User: The target is a bacterial four helix bundle protein.

Target sequence: MEFVLDLYDITKTFPAEEKFVLIPQMRRSVISIPSNIAEGAGRKTKKEFANFLHVAQGSLSELDTQLQIALQLKYVDTDLCNKLNTTMERIDKILTGLIRNQRKDEQ

Starting minibinder: SDKRAILSLLARLVRYIELLELFQEFIDSENPSRELGRRLYRKFREFLEDWYRAYRELYRDDPEERREGRRRYRRWSRNIDRQYREFRRRQ

Folding the sequences together gives this model.
Amino acid sequence: MEFVLDLYDITKTFPAEEKFVLIPQMRRSVISIPSNIAEGAGRKTKKEFANFLHVAQGSLSELDTQLQIALQLKYVDTDLCNKLNTTMERIDKILTGLIRNQRKDEQ
Amino acid sequence: SDKRAILSLLARLVRYIELLELFQEFIDSENPSRELGRRLYRKFREFLEDWYRAYRELYRDDPEERREGRRRYRRWSRNIDRQYREFRRRQ
């Protein structure tokens, strides 16, 4: 294994009172992306695969919003947020291409 | 802010890119090669192992969710193993 995504370490630096609102949301969003990729990959139709990839895009969008909130509350710095946003934008572009390719065969 | 945690986050997102690029190459291929199918399978296995590790940490204090995670991991593992065997049979 080359690397491990561990958003939990970042959320541990938030003040304790925020753990009941933002931290659970961010943790759910992080794990939901790979969950939906794996669910879609196990489906038999291209339509089902594309639908799960679309749900994964939604989780990525939720994570982006939560990071913006964390940035506004000054729980993370701008440099970290920018690096994550750039990487998430790359993931989103690939997901979009995969979804388009799957739906192309339906038309 | 913990630099190790930041690097771990970036590394995981990079791994998502690697798997998704292989998926795109496989699907774009009209007749994917034996090697391409093997690379996608191996990378997907790595992806599932990484997912299971992260899931267990997320729900380390929730036995119900840990059981659900194990069930999902086992199901997904069987599915991709079966799909790979079917792919090889058609080669």

Every structure and binding effect discussed here is computed, not measured.

The first candidate is L58S, in the binder's second helix, where leucine rests against target R27. What happens?

Model: The swap is predicted to diminish binding, so L58 stays. Serine only grazes target R27, R28 and I31, and binder Y16 loses contact with target I91. Serine is probably too short to cover this surface.

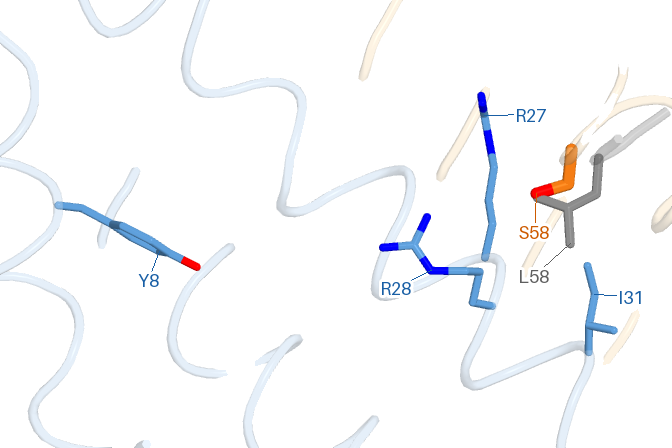
L58S near target R27, R28 and I31, with the old side chain gray, the new one orange and target residues blue. Only one of the repeated predictions is pictured each time, with dashes for its possible hydrogen bonds; some don't hold up in repeat predictions, and the text doesn't count them.

User: What about I6F, in the first helix? The isoleucine touches target L80.

Model: The modelled interaction gets much stronger, and this becomes the working design. Phenylalanine reaches target I23, M26, A70, Y75, V76 and L84 as well as L80, while binder W76 gains a hydrogen bond to target E39. The ring seems to fill a hydrophobic pocket that isoleucine leaves mostly empty.

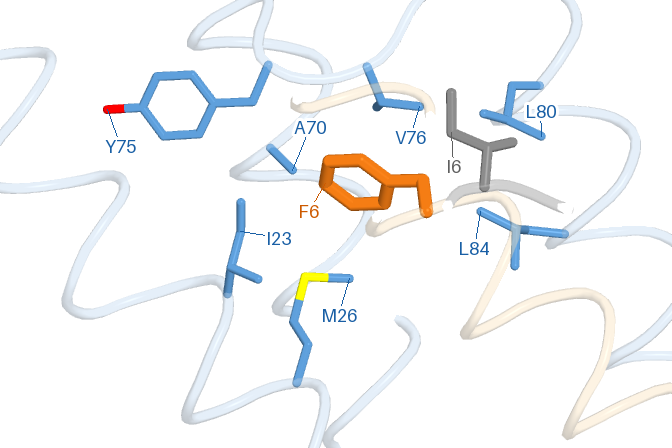
I6F among target I23, M26, A70, Y75, V76, L80 and L84.

User: In the binder's third helix, Q83 hydrogen-bonds to the backbone of target A41. How does Q83A fare?

Model: It is predicted to be very harmful, and Q83 is kept. Alanine makes no lasting contact with the target. A methyl group cannot form the hydrogen bond, which likely anchors this end of the helix.

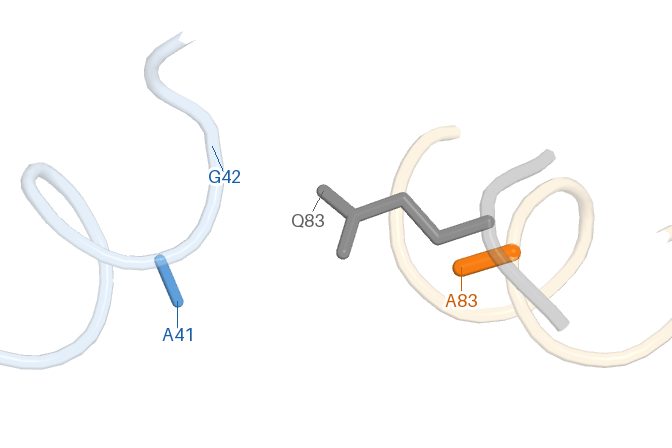
Q83A beside target A41 and G42.

User: And F6E, replacing the ring in the pocket around target M26, Y75 and L80?

Model: Predicted binding falls sharply, so F6 remains. Glutamate touches target L80 and forms a salt bridge with target K83, but gives up the rest of the pocket and sits near the negative charge of target D77. The bridge apparently cannot make up for lost burial and possible repulsion.

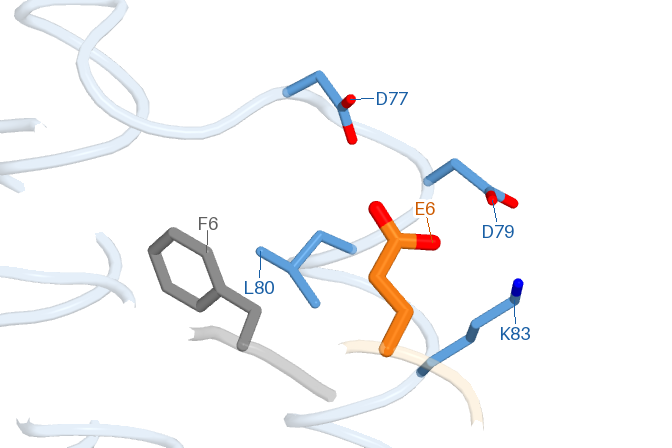
F6E with target D77, D79, L80 and K83.

User: One candidate combines K3R, L9I, I17A and Q24R in the first helix. Beforehand, K3 grazes target L80, L9 meets target M26, R27 and V30, I17 meets target R90 and I91, and Q24 lies against target L98. What is the result?

Model: Together they are predicted to boost binding, and all four enter the working design. R3 forms a salt bridge with target D77 and leans on L80. I9 touches target V30 and L84, A17 retains only target R90, and R24 stays on target L98. The new charge pair may contribute, but no swap is tested alone.

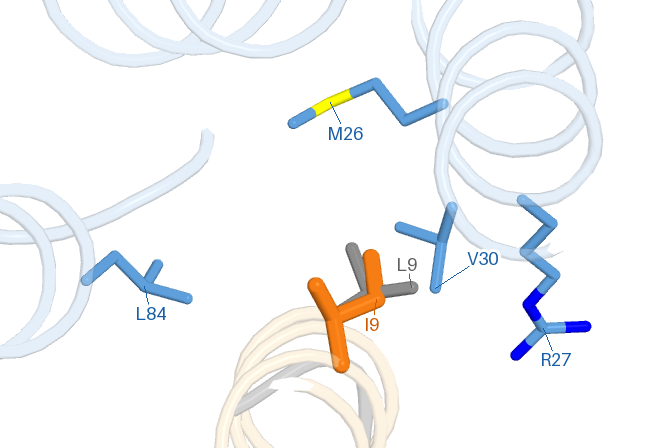
L9I with target M26, R27, V30 and L84.

User: W76, in the binder's third helix, covers target S35, A38 and E39 and hydrogen-bonds to E39. What does W76F do?

Model: The modelled interaction gets far weaker, so tryptophan stays. Phenylalanine retains only target A38. The binder also shifts, and its first helix loses contacts with target V30, R90 and A41. Tryptophan's broader ring and NH donor probably help hold the whole binder in position.

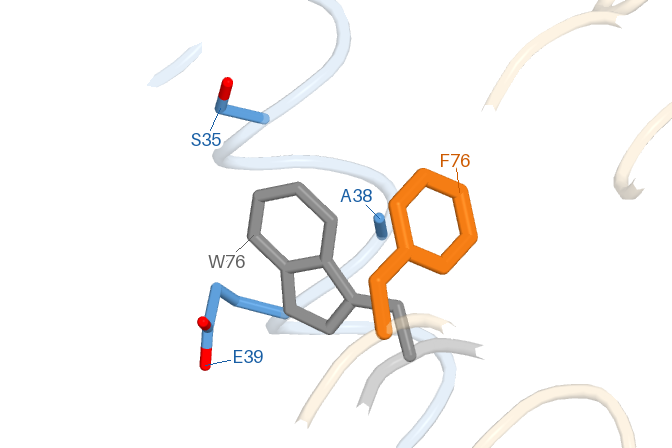
W76F against target S35, A38 and E39.

User: How about L19F with Y55H? L19, in the first helix, has no consistent target partner, and Y55, in the second, touches target I31.

Model: The pair is predicted to be helpful, and both carry forward. F19 just brushes target I37, while H55 stays on target I31. Binder I27 gains contact with target L98, but other contacts disappear, including a hydrogen bond from binder Y16 to the backbone of target V30. These changes do not clearly explain the gain.

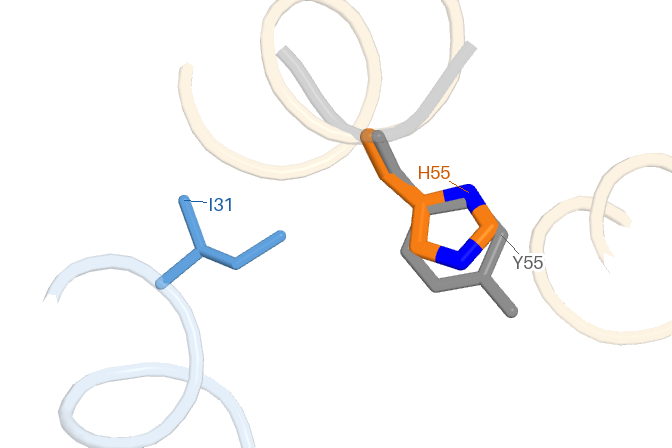
Y55H beside target I31.

User: Next is L10A with R24Q. L10 lies against target K83 and L84, and R24 now touches target I94, G97 and L98.

Model: This candidate is predicted to be harmless but no better, leaving the working design unchanged. A10 keeps target L84, and Q24 keeps target I94 and L98. Binder L13 picks up target T87 and binder Y16 regains its hydrogen bond, which may offset the lost contacts.

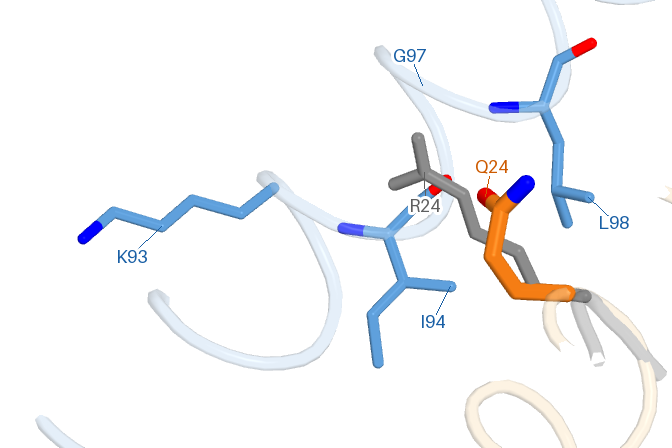
R24Q near target K93, I94, G97 and L98.

User: E21, in the binder's first helix, forms a salt bridge with target R90 and touches I94. What if E21R reverses its charge?

Model: Predicted binding is about the same, and E21 stays. Arginine loses the bridge and only skims target I94, while binder I27 gains target N101. The bridge may be worth little, as is common where water competes for charged groups.

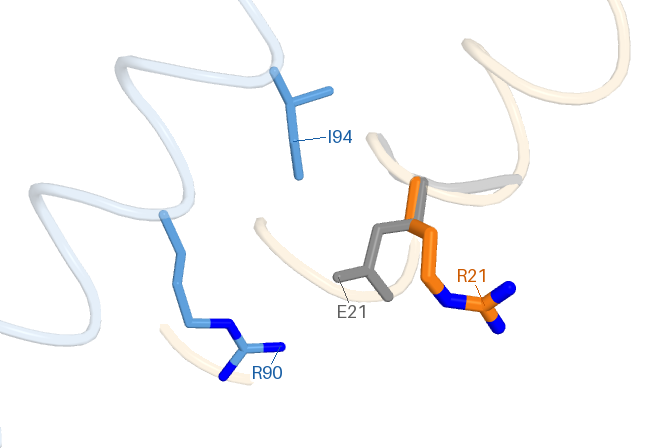
E21R with target R90 and I94.

User: In the third helix, binder R75 makes a salt bridge with target E39. What comes of R75M?

Model: The modelled interaction holds steady, and the swap is not adopted. Methionine hardly reaches target E39, suggesting that this bridge is also dispensable.

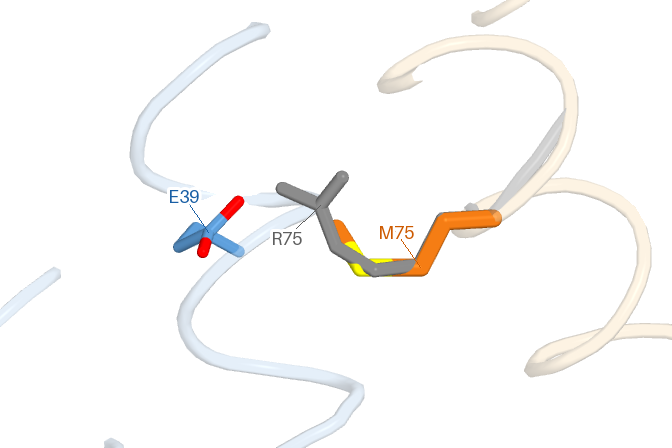
R75M beside target E39.

User: Consider V14D, Y16F, L20Y and R75S together. V14 grazes target T87, Y16 covers target V30, I33 and P34, L20 meets target I37, I94 and L95, and R75 pairs with target E39.

Model: This set is predicted to diminish binding greatly and is dropped. D14 hydrogen-bonds to target T87, F16 loses target I33, and S75 is out of contact. Y20 adds target I33, P34 and I91 but loses L95. Tyrosine might crowd this hydrophobic surface, or aspartate might be costly to strip of water, but the effects cannot be separated.

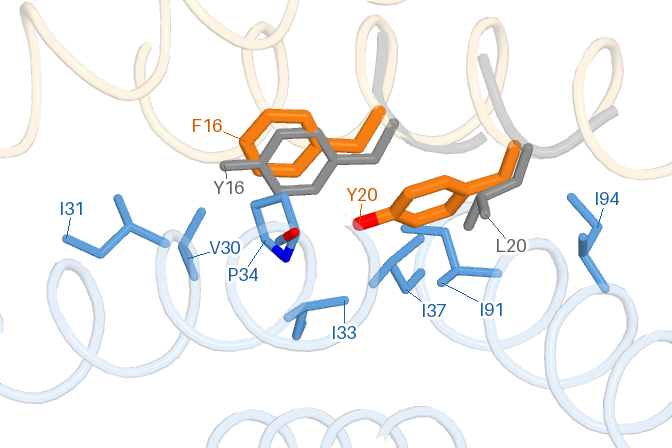
L20Y and Y16F among target V30, I33, P34, I37, I91 and I94.

User: What about L13F with R24H? L13, in the first helix, sits against target L63, M88 and I91, and R24 against target I94, G97 and L98.

Model: The pair is predicted to be very harmful, so neither is kept. F13 adds target V30, I33 and T87, while H24 retains only target L98. Binder Y16 loses target V30 and I33, and binder F6 loses target I23. The larger ring may displace its neighbours, though histidine could share the blame.

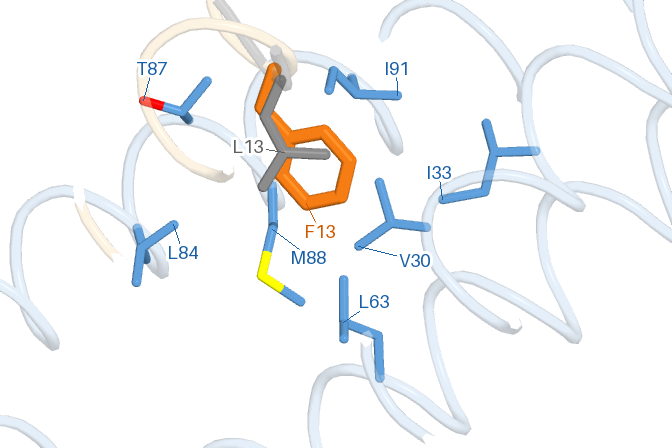
L13F among target V30, I33, L63, T87, M88 and I91.

User: And F6V with L20M? F6 occupies its pocket, and L20 touches target I37, I94 and L95.

Model: The modelled interaction gets weaker, and the working design stands. Valine reaches only target V76 and L80, whereas methionine keeps leucine's partners and adds target I91. An underfilled pocket would fit the earlier results at position 6, although neither swap is isolated.

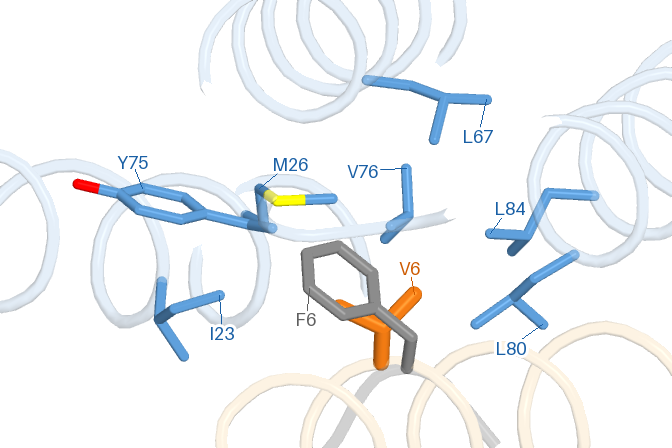
F6V with target I23, M26, L67, Y75, V76, L80 and L84.

User: Binder Y59, in the second helix, rests on target R28. How does Y59R do?

Model: It is predicted to be neutral, and Y59 remains. Arginine scarcely meets target R28, and nearby contacts reshuffle: binder W51 touches target S35 without its hydrogen bond, and binder A54 replaces H55 on target I31. The tyrosine contact appears to matter little.

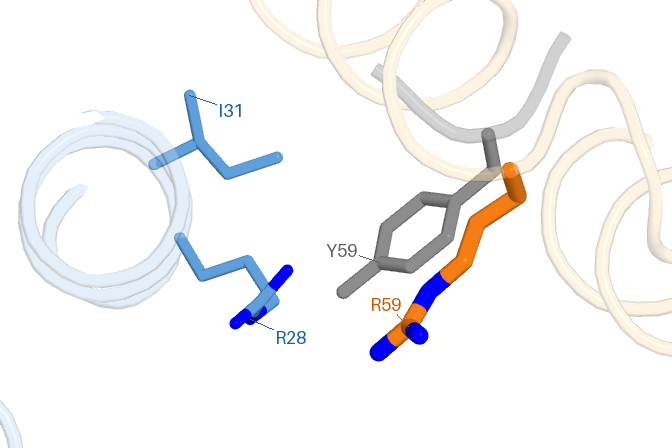
Y59R near target R28 and I31.

User: Another candidate has F19L, E21G, A54I and Q83Y. F19 grazes target I37, E21 meets target R90 and I94, A54 grazes target I31, and Q83 hydrogen-bonds to the backbone of target A41. What follows?

Model: A large loss of binding is predicted, so all four are discarded. L19 has no stable contact, G21 loses the salt bridge, I54 settles on target I31, and Y83 still bonds to target A41. Binder Y16, I27 and F44 lose target I33, L98 and A41, respectively. Glycine may loosen the first helix, or the bulkier residues may disturb the fit, but the cause is unresolved.

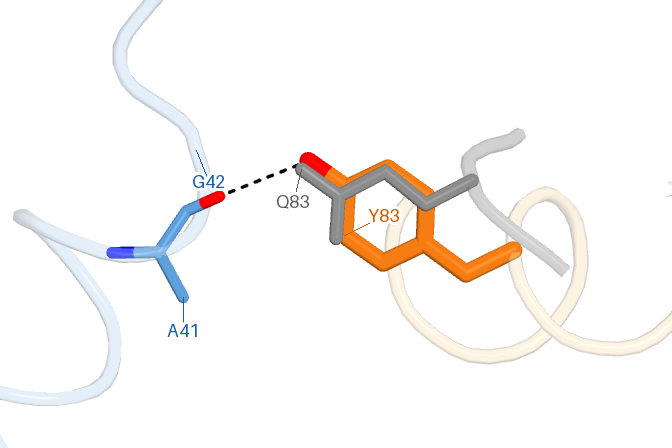
Q83Y beside target A41 and G42.

User: What does F19G do alone, given that the ring only brushes target I37?

Model: It is predicted to be harmful, and F19 stays. Glycine has no regular target partner, and binder Y16, A17 and F44 lose target I33, R90 and A41, respectively. The effect is probably indirect: the ring may support neighbouring side chains, and glycine tends to destabilize helices.

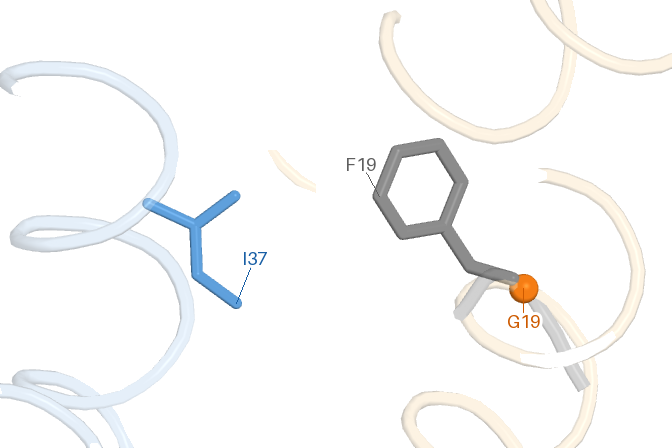
F19G near target I37.

User: And Y16F by itself? The tyrosine lies across target V30, I33 and P34.

Model: Removing the hydroxyl is predicted to diminish binding, so Y16 is retained. Phenylalanine keeps target I33 and P34 but trades V30 for I37 and I91. Binder F47 loses target I37, and binder W51 loses target P34. The ring seems to settle differently, at the expense of the second helix.

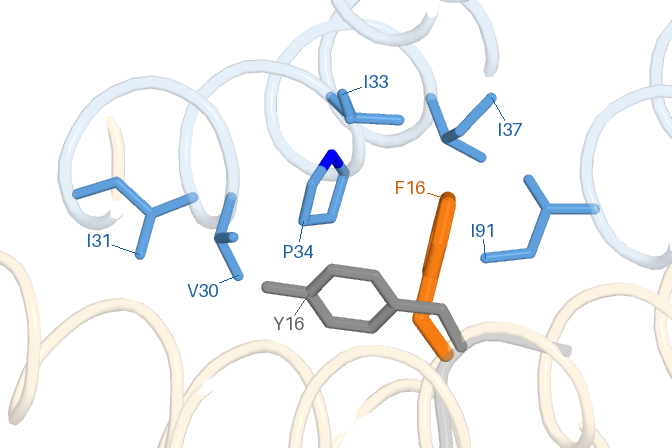
Y16F among target V30, I33, P34, I37 and I91.

User: Which design comes out best overall?

Model: The working design with K3R, I6F, L9I, I17A, L19F, Q24R and Y55H. It is predicted to bind far better than the start, and its interface is modelled with confidence.

Final sequence: SDRRAFLSILARLVRYAEFLELFREFIDSENPSRELGRRLYRKFREFLEDWYRAHRELYRDDPEERREGRRRYRRWSRNIDRQYREFRRRQ

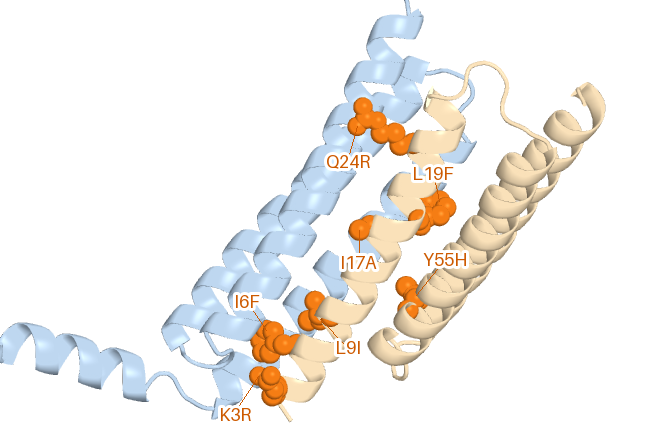
The final complex, with the target pale blue, the binder pale orange and side chains that differ from the start as orange spheres.

User: What does this target want from a binder?

Model: The predictions most clearly favor three binder residues. Position 6 wants a large hydrophobic ring, phenylalanine, in the pocket lined by target I23, M26, Y75 and L80. Position 76 wants tryptophan, spanning target S35, A38 and E39 with a hydrogen bond. Position 83 wants a donor such as glutamine that reaches the backbone of target A41.

They also favor tyrosine at 16 over phenylalanine, leucine at 58 over serine, and phenylalanine at 19 over glycine. Leucines at 13 and 20 appear to suit the hydrophobic stretch around target I91 and I94, though that evidence comes from combined swaps. The salt bridges from binder E21 and R75, and the ring at 59, each seem replaceable.

The predictions argue against a small or acidic residue at 6, shrinking 76 or 83, and, less certainly, aromatic rings at 13 or 20. A side chain that touches more of the target can still lower predicted binding when its neighbours lose their own contacts.